# Side-chain swaps in a minibinder against PTS sugar transporter subunit IIA

The target was PTS sugar transporter subunit IIA from Halieaceae.

Target sequence: MSLTSEAKLADLLVFSQLSVHSKKRVFESAAEAFCDVSGLSREAVYRGLLDREKLGSTALGDGVAIPHCRIDECNAPLGCLITLSNPIDFSSSDGQGVDIVLVLLVPSQAAKEHLDLLAGAATLLSNEQTRLAIREAVEPVDLTEIVVKSGLL

Starting binder sequence: MKKKKKKFKFGLTEEELKEELRKGLEKLPLDLSEEGKENLVEYLAGLFEDGYIEDEEDIEKFLKKFAKQ

A model of the two together, with the target as the first chain:
């Protein structure tokens, strides 16, 4: 992809039907994936996501959460889209467990410039047809295609 | 010269911020349940505390994208 936009992810990792039972385990899995693929510090990602959740839940309702944090080592926004085999508690106000998680990592500098990315992610996952497609995806590539077609990637 | 604008005030408590967000959401034609609106309020409050959102213009920018789906 030769397009560049402040509202786009530079890369997307995907997990289909991840089997974990807590928010911390979700964050551990995402941090490990970012470390393995992009060389980011596992500890920095994990701690950043936990620290962000202390400011308030990143659950949007309808089974969706968009955890995010700033990472010093990060040069461009990165994403990790996860579907969970069992919904987990993200302290959502609607009491609904989360089964769709989109983790976003943004460069620490110019965090405000990434508001459009956060808004785009929230818009994408607030769409009922999009959530249905994500939940019905059989292959990881199907998840990637949903994000690509939205323009977020 | 300053124009009259609706802006978040310095020193708002978390509860006061959330109430202002709820008022803003009531003005939008959002197809969300009451619980969905409350989830969005919590999410936006977190973005404000983490510095992604600093004023009403940022909220409006976010919600305009949200409302277009």
């Amino acid at each position: 992809m030769s397009l560049t936009s402040e509202a786009k992810l530079a890369d997307l990792l995907v997990f289909s039907q991840l089997s974990v039972h807590s928010k911390k385990r979700v964050f551990e899995s995402a941090a490990e994936a970012f470390c393995d693929v992009s060389g980011l510090s596992r500890e920095a990602v994990y701690r950043g996501l936990l620290d962000r959740e202390k400011l308030g839940s990143t659950a949007l309702g309808d089974g969706v959460a968009i955890p995010h944090c700033r990472i010093d080592e990060c040069n461009a926004p990165l994403g990790c889209l996860i579907t969970l085999s069992n919904p987990i508690d993200f302290s959502s106000s609607d009491g609904q467990g989360v089964d769709i998680v989109l983790v976003l990592l943004v460069p620490s500098q110019a965090a405000k410039e990434h508001l459009d990315l956060l808004a785009g992610a929230a818009t994408l996952l607030s769409n009922e047809q999009t959530r249905l497609a994500i939940r019905e995806a059989v292959e990881p590539v199907d998840l990637t295609e949903i994000v690509v077609k939205s323009g977020l990637l | 010269m300053k124009k009259k604008k609706k802006k978040f005030k310095f020193g708002l408590t978390e509860e006061e911020l959330k109430e202002e967000l709820r008022k803003g959401l009531e003005k939008l034609p959002l197809d969300l349940s009451e619980e969905g609106k409350e989830n969005l309020v919590e999410y936006l409050a977190g973005l404000f505390e983490d510095g992604y959102i600093e004023d009403e213009e940022d909220i409006e920018k976010f919600l305009k994208k949200f409302a277009k789906q």

All structures and binding effects here were computed, and none was measured.

Round 1. Modeling suggested that, with p.Tyr43Ile + p.Gly51Glu + p.Glu54Gln, the binder's affinity stayed about the same. The starting design could not be placed reliably on the target. In the variant, Ile43 in helix 2 lay against target Thr58, Ile66 and Leu118, loop residue Glu51 paired with target Arg70, and Gln54 found no lasting partner. These contacts brought no clear benefit, so the starting design remained the incumbent.

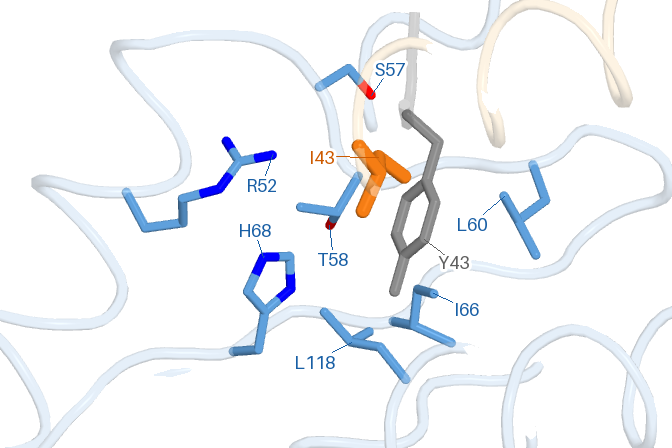
The p.Tyr43Ile swap, with the old side chain gray, the new one orange and target residues, including Thr58, Ile66 and Leu118, blue. Each close-up shows one of several predicted models, with close polar atoms joined by dashes; the text goes by what most predictions agree on, which may be fewer bonds.

Round 2. Introducing p.Phe66Thr was predicted to leave binding much as it was. The small polar threonine that replaced the ring in helix 3 made no persistent contact with the target, and the swap was set aside.

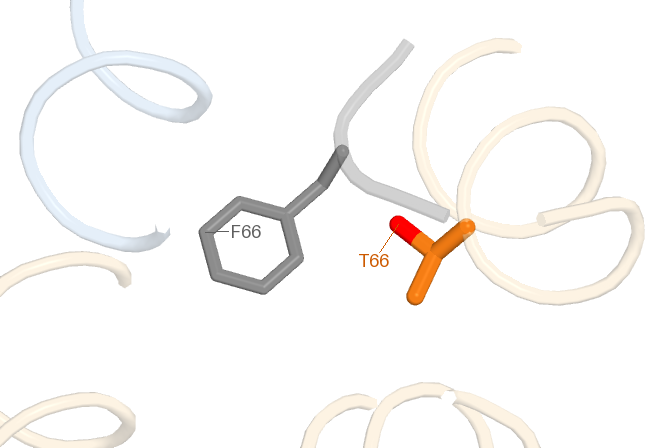
The p.Phe66Thr swap, with the old binder laid onto the new pose and no target residue near enough to draw.

Round 3. Relative to the incumbent, p.Asp58Glu seemed to leave modeled complex formation unaffected. It lengthened an acidic side chain in helix 3 by one methylene. Neither version had a dependable binding mode to interpret, and aspartate stayed.

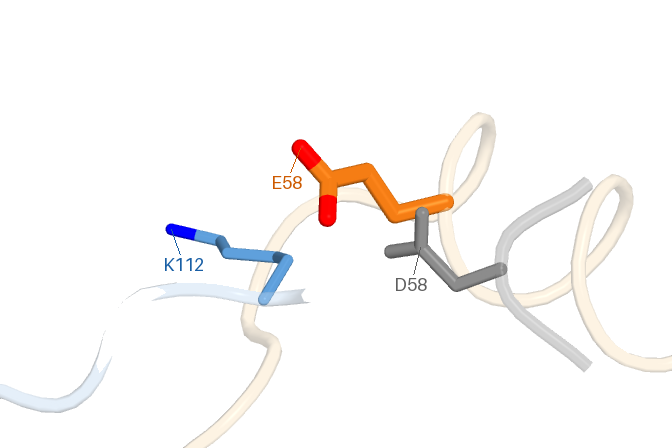
The p.Asp58Glu swap near target Lys112, with the old binder laid onto the new pose.

Round 4. Modeling suggested that the binder gained affinity upon p.Lys65Ile. The complex now had a defined arrangement, with Ile65 in helix 3 resting on target Leu3, Asp116 and Ala119. A branched hydrophobic side chain was probably easier to bury there than a flexible, charged lysine. This design became the incumbent.

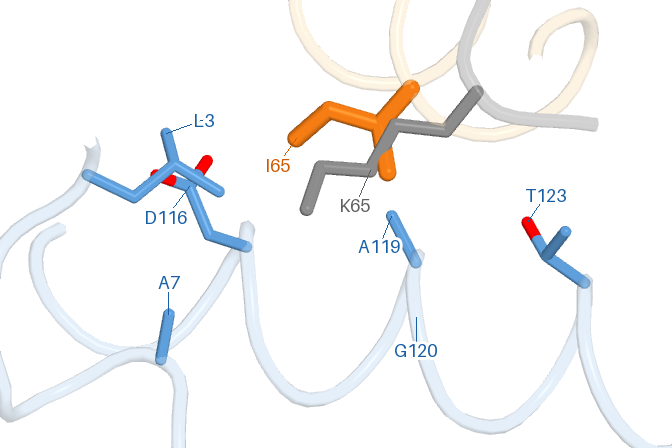
The p.Lys65Ile swap beside target Leu3, Asp116 and Ala119.

Round 5. Introducing p.Asp58Leu + p.Phe62Asn was predicted to lower binding sharply. In helix 3, Asp58 had formed a salt bridge with target Lys112, while Phe62 had covered target Leu115 and Ala119. Without the charge and the ring, the binder no longer docked convincingly. Either loss could have been responsible, and both swaps were discarded.

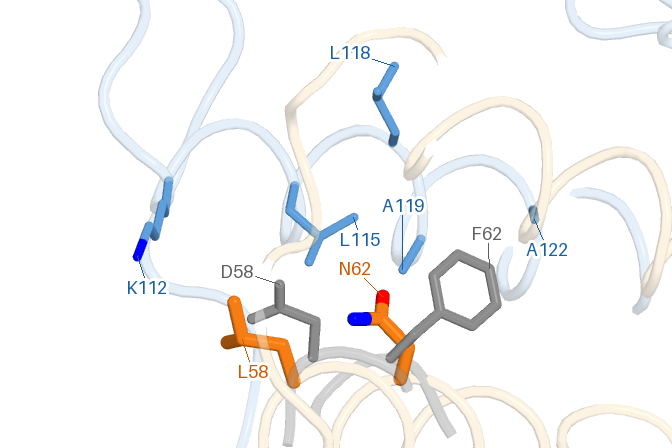
The p.Asp58Leu + p.Phe62Asn swaps with target Lys112, Leu115 and Ala119.

Round 6. Relative to the incumbent, p.Phe66Leu appeared to make little difference to predicted complex formation. Phe66 had spanned Ala122, Thr123 and Ser126 along a target helix. Leucine still reached the first two, and binder Tyr43 picked up a hydrogen bond to target His68. The shorter reach seemed tolerable in this setting, but the incumbent stood.

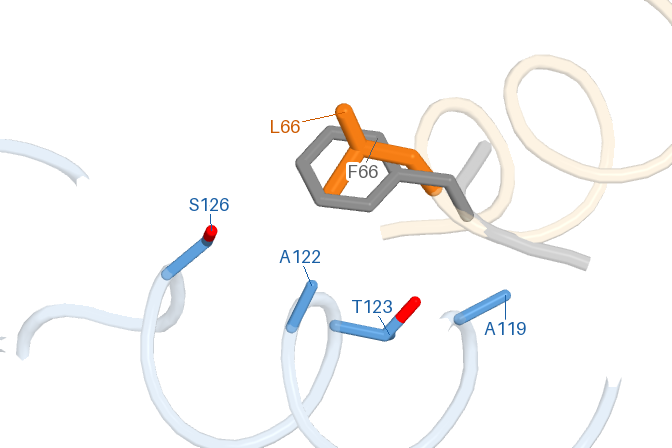
The p.Phe66Leu swap facing target Ala122, Thr123 and Ser126.

Round 7. Modeling suggested that the binder lost affinity upon p.Phe66Ile. The ring's contacts with target Ala122, Thr123 and Ser126 gave way to an uncertain placement of the whole binder. Since leucine had been tolerated, shape was the likely problem: isoleucine branches next to the backbone and has fewer ways to fit within a helix. Phe66 stayed.

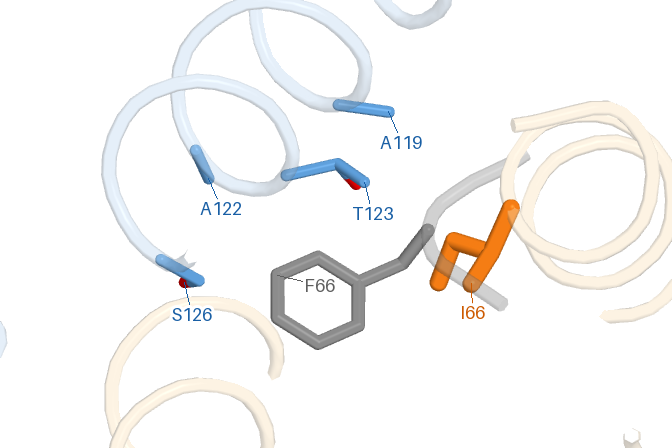
The p.Phe66Ile swap with target Ala119, Ala122, Thr123 and Ser126.

Round 8. Introducing p.Phe62Met was expected to weaken binding. Phe62 had sat on target Leu115 and Ala119, whereas the methionine variant had no well-defined position on the target. Both side chains are hydrophobic, so the breadth and rigidity of the ring probably mattered. The swap was dropped.

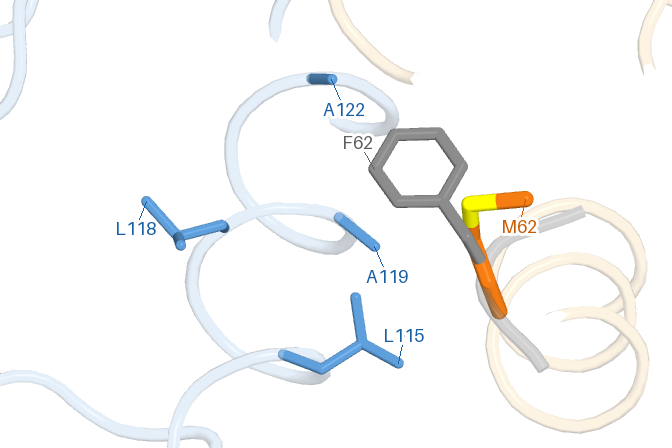
The p.Phe62Met swap over target Leu115, Leu118, Ala119 and Ala122.

Round 9. Relative to the incumbent, p.Asn39Met + p.Phe66Leu seemed to disfavor complex formation in the model. Asn39 in helix 2 had hydrogen-bonded to the backbone and side chain of target Ser93. Methionine instead lay along target Leu60, Gly61 and Asp94, and binder Glu35 came close to the like charge of that aspartate. Leu66 touched only target Thr123. Because p.Phe66Leu alone had been neutral, the bulkier residue at 39, or the combination, was the likelier cause. Neither swap was kept.

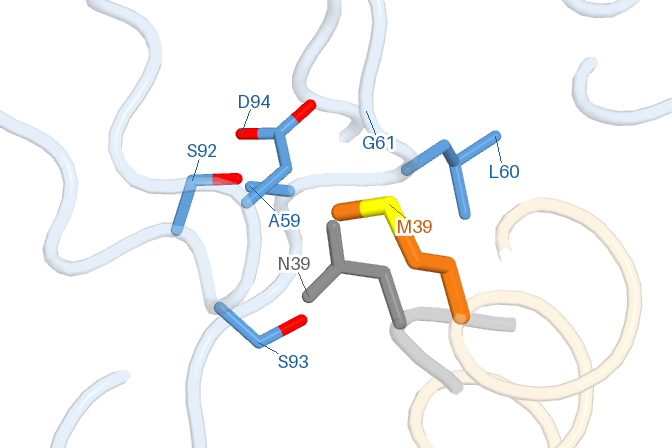
The p.Asn39Met swap among target Leu60, Gly61, Ser93 and Asp94.

Round 10. Modeling suggested that p.Asp50Thr increased the binder's affinity. Asp50, at the end of helix 2, had touched target Leu55 and held target Arg70 through both a salt bridge and a backbone hydrogen bond. Threonine preserved only the backbone bond, so the contacts did not explain the gain. Thr50 was carried forward.

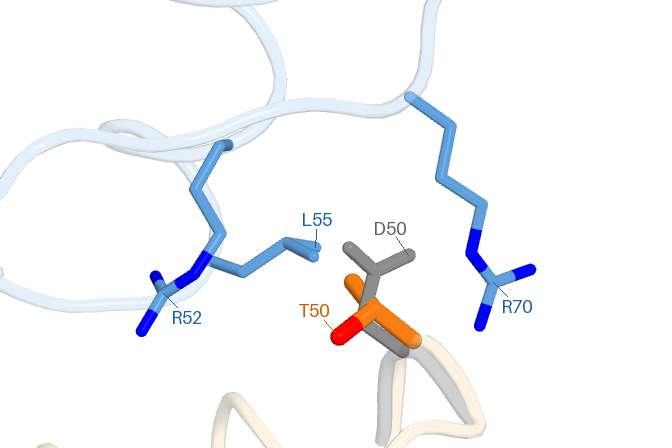
The p.Asp50Thr swap near target Arg52, Leu55 and Arg70.

Round 11. Introducing p.Gly36Lys + p.Asn39Ala was predicted to raise binding. Gly36 in helix 2 had no stable partner, but lysine formed a salt bridge with target Asp62 and hydrogen bonds to target Ser126 and the Leu60 backbone. Ala39 gave up the asparagine's hydrogen bonds to target Ser92 and Ser93 while staying against Leu60. The new polar network plausibly outweighed that loss, although neither swap was tested alone. Both entered the incumbent.

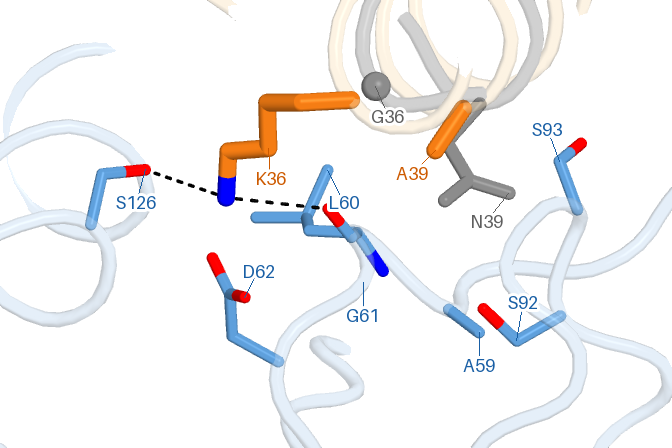
The p.Gly36Lys + p.Asn39Ala swaps with target Leu60, Asp62, Ser93 and Ser126.

Round 12. Relative to this incumbent, p.Phe66Leu seemed to disfavor the modeled complex. Leucine kept target Thr123 but lost Ala122 and Ser126, and a new backbone hydrogen bond from binder Ile65 to target Thr123 apparently did not compensate. In round 6 leucine had still reached Ala122, which may be why the same swap had been harmless then. Phe66 was retained.

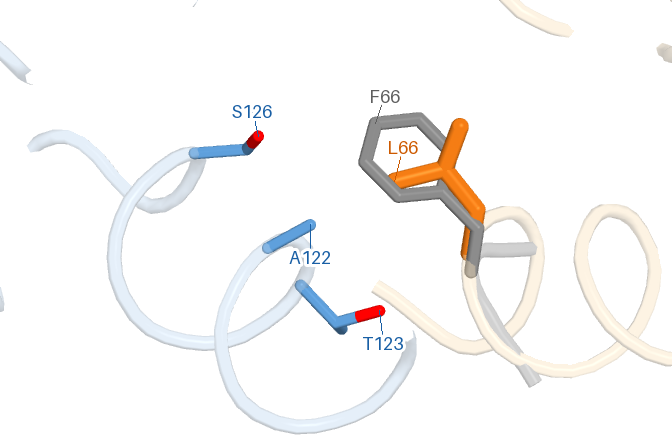
The p.Phe66Leu swap alongside target Ala122, Thr123 and Ser126.

Round 13. Modeling suggested a large loss of affinity upon p.Phe62Ile. Isoleucine touched target Leu115 and Ala119 just as the ring had. Elsewhere, binder Phe66 lost target Ser126, while binder Tyr43 and Leu47 gained target Ala122 and Leu118, respectively. The helices may have resettled around the smaller side chain, but these shifts hardly accounted for so large a drop. The swap was rejected.

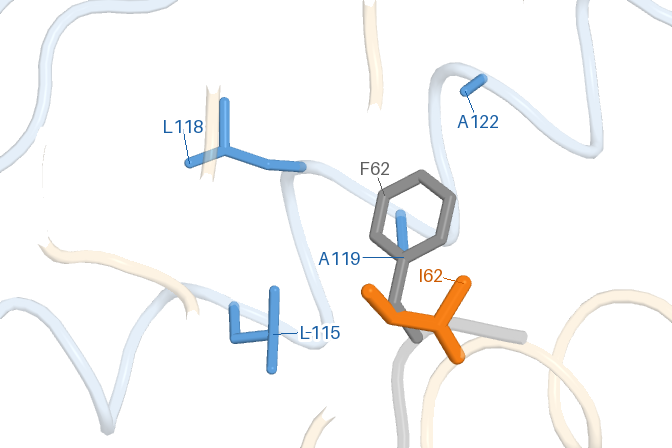
The p.Phe62Ile swap against target Leu115, Leu118, Ala119 and Ala122.

Round 14. Introducing p.Glu35Asn + p.Tyr43Leu + p.Phe66Tyr was predicted to leave binding intact. Asn35 stayed against target Asp94 and added a backbone hydrogen bond to Ser93. Leu43 kept target Leu60 and Ile66 but lost Thr58 and His68, while Tyr66 covered the same patch as phenylalanine. Binder Glu54 also stopped leaning on target Lys112. Gains and losses may have canceled, and the incumbent was unchanged.

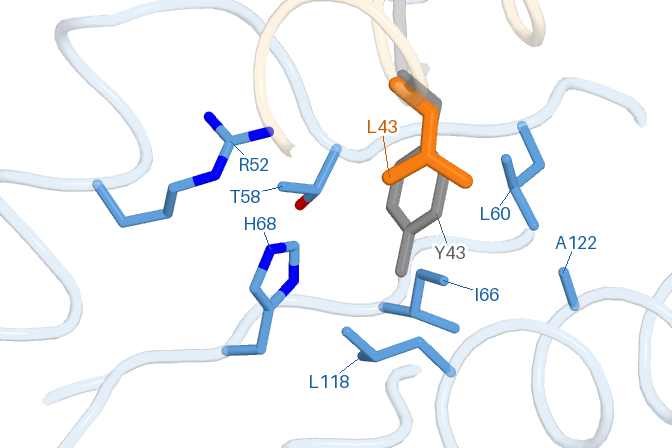
The p.Tyr43Leu swap among target Thr58, Leu60, Ile66 and His68.

Round 15. Relative to the incumbent, p.Lys36Arg + p.Asp58Gln appeared to hinder predicted complex formation. Arg36 still engaged target Asp62 and Ser126, but lost the bond to the Leu60 backbone and sat near the positive charge of target Arg131. Neutral Gln58 kept target Leu115 but forfeited the salt bridge to Lys112. Either change could have hurt, despite new hydrogen bonds from binder Tyr43 to target His68 and the Ile66 backbone. The pair was dropped.

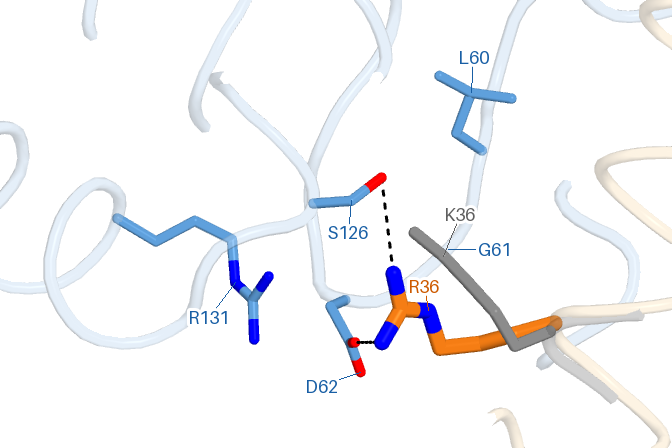
The p.Lys36Arg swap with target Leu60, Asp62, Ser126 and Arg131.

Round 16. Modeling suggested that the binder gained affinity with p.Phe8Met + p.Tyr43Phe + p.Lys61Arg. Loop position 8 had no regular target contact before or after. Phe43 met the same target residues as tyrosine (Thr58, Leu60, Ile66 and His68), with no hydroxyl to accommodate on that partly hydrophobic surface. Arg61 in helix 3 preserved the salt bridge to target Asp116 and also lay against it. Both interface changes were plausible contributors, but their effects could not be separated. All three swaps went forward.

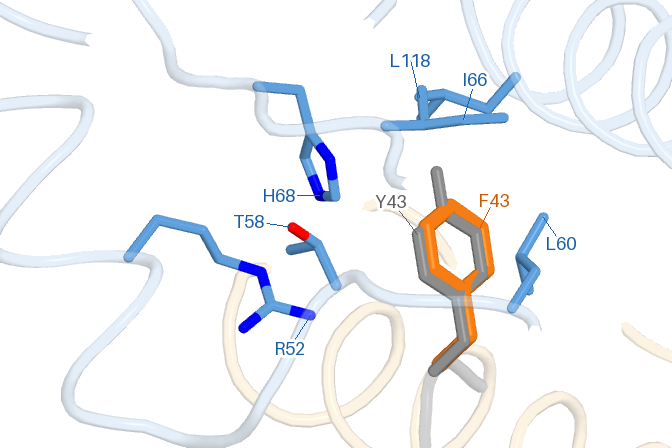
The p.Tyr43Phe swap beside target Thr58, Leu60, Ile66 and His68.

Round 17. Introducing p.Leu47Asp was computed to lower binding. Leu47 in helix 2 had rested on target His68. Aspartate added a hydrogen bond to that histidine and a salt bridge to target Arg52, but binder loop residues Tyr52, Ile53 and Glu54 lost their packing against target Ala111, Leu115 and Lys112, respectively. The cost of stripping water from a carboxylate, together with the disturbed loop, probably exceeded the value of the new contacts. Leu47 stayed.

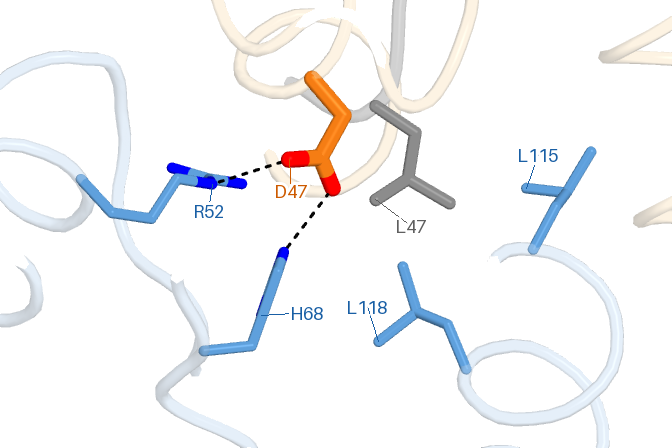
The p.Leu47Asp swap near target Arg52, His68, Leu115 and Leu118.

Round 18. Relative to the incumbent, p.Tyr52Phe seemed to leave complex formation unaffected in the model. The ring in the binder's loop remained among target His68, Val106, Ala111 and Leu118 and now also touched Arg70, while binder Phe62 reached target Leu118. The hydroxyl therefore looked dispensable, but removing it offered no advantage, and tyrosine was kept.

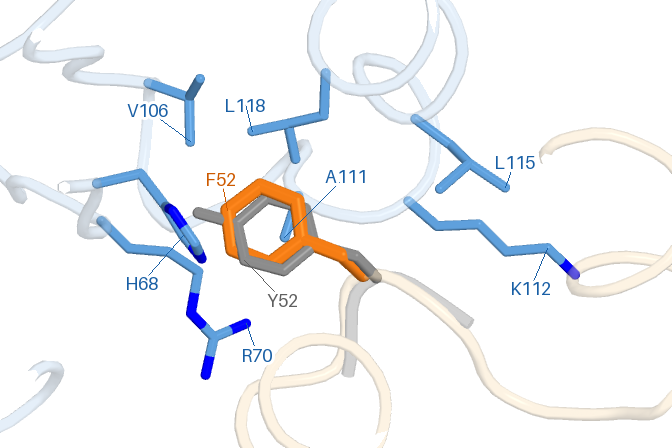
The p.Tyr52Phe swap among target His68, Arg70, Val106, Ala111 and Leu118.

Round 19. Modeling suggested that affinity rose upon p.Glu49Lys + p.Ile53Met. Lys49 in helix 2 lay on target Leu55, as glutamate had, and added a hydrogen bond to its backbone, for which an amine is a suitable donor. Met53 in the loop kept the contact with target Leu115. Binder Lys36 also recovered its hydrogen bonds to target Ser126 and the Leu60 backbone, which had lapsed in the incumbent, although some packing against target Asp62 and Ser93 was lost. The added bonds may explain the gain, which belonged to the pair. Both were adopted.

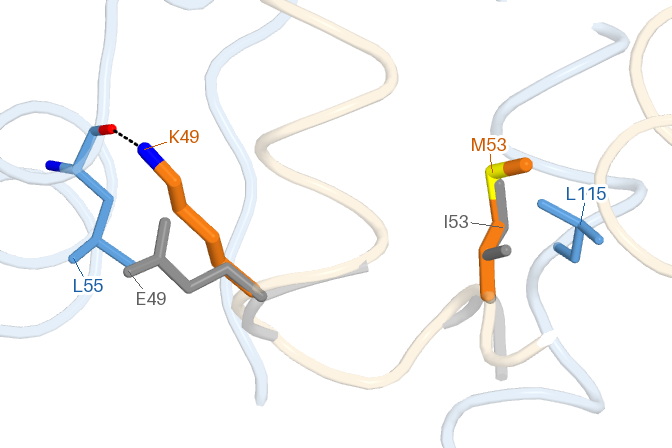
The p.Glu49Lys + p.Ile53Met swaps with target Leu55 and Leu115.

The round 19 design was the best overall, with a confidently modeled interface and far better predicted binding than the start. It carried p.Phe8Met + p.Gly36Lys + p.Asn39Ala + p.Tyr43Phe + p.Glu49Lys + p.Asp50Thr + p.Ile53Met + p.Lys61Arg + p.Lys65Ile.

Final binder sequence: MKKKKKKMKFGLTEEELKEELRKGLEKLPLDLSEEKKEALVEFLAGLFKTGYMEDEEDIERFLKIFAKQ

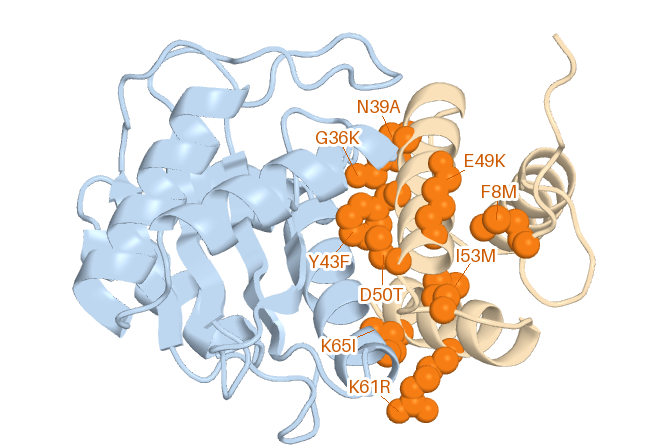
The final complex, with the target pale blue, the binder pale orange and side chains that differ from the start as orange spheres.

The predictions favored a hydrophobic face on binder helix 3, laid along the target helix from Leu115 to Ser126. That meant phenylalanine at 62, isoleucine at 65 and an aromatic ring at 66, where leucine was tolerated only in some settings. Complementary charges bordered this face, with binder Glu54 and Asp58 at target Lys112 and binder Arg61 at target Asp116.

On helix 2 and the following loop, the favored designs had a ring at 43 over target Leu60 and Ile66, leucine at 47 on target His68, and tyrosine or phenylalanine at 52 near target Val106 and Leu118. Binder Thr50 held target Arg70 through its backbone. Lysines at 36 and 49 reached target Asp62 and the Leu55 backbone, respectively, alongside a small residue at 39 and methionine at 53, although these four were supported only in pairs.

The predictions argued against removing the ring at binder position 62, placing isoleucine at 66 or putting aspartate at 47. Less certainly, because other swaps accompanied them, they disfavored losing the acid at 58, methionine at 39 and arginine at 36. An added salt bridge was not enough to improve predicted binding when neighboring packing was lost.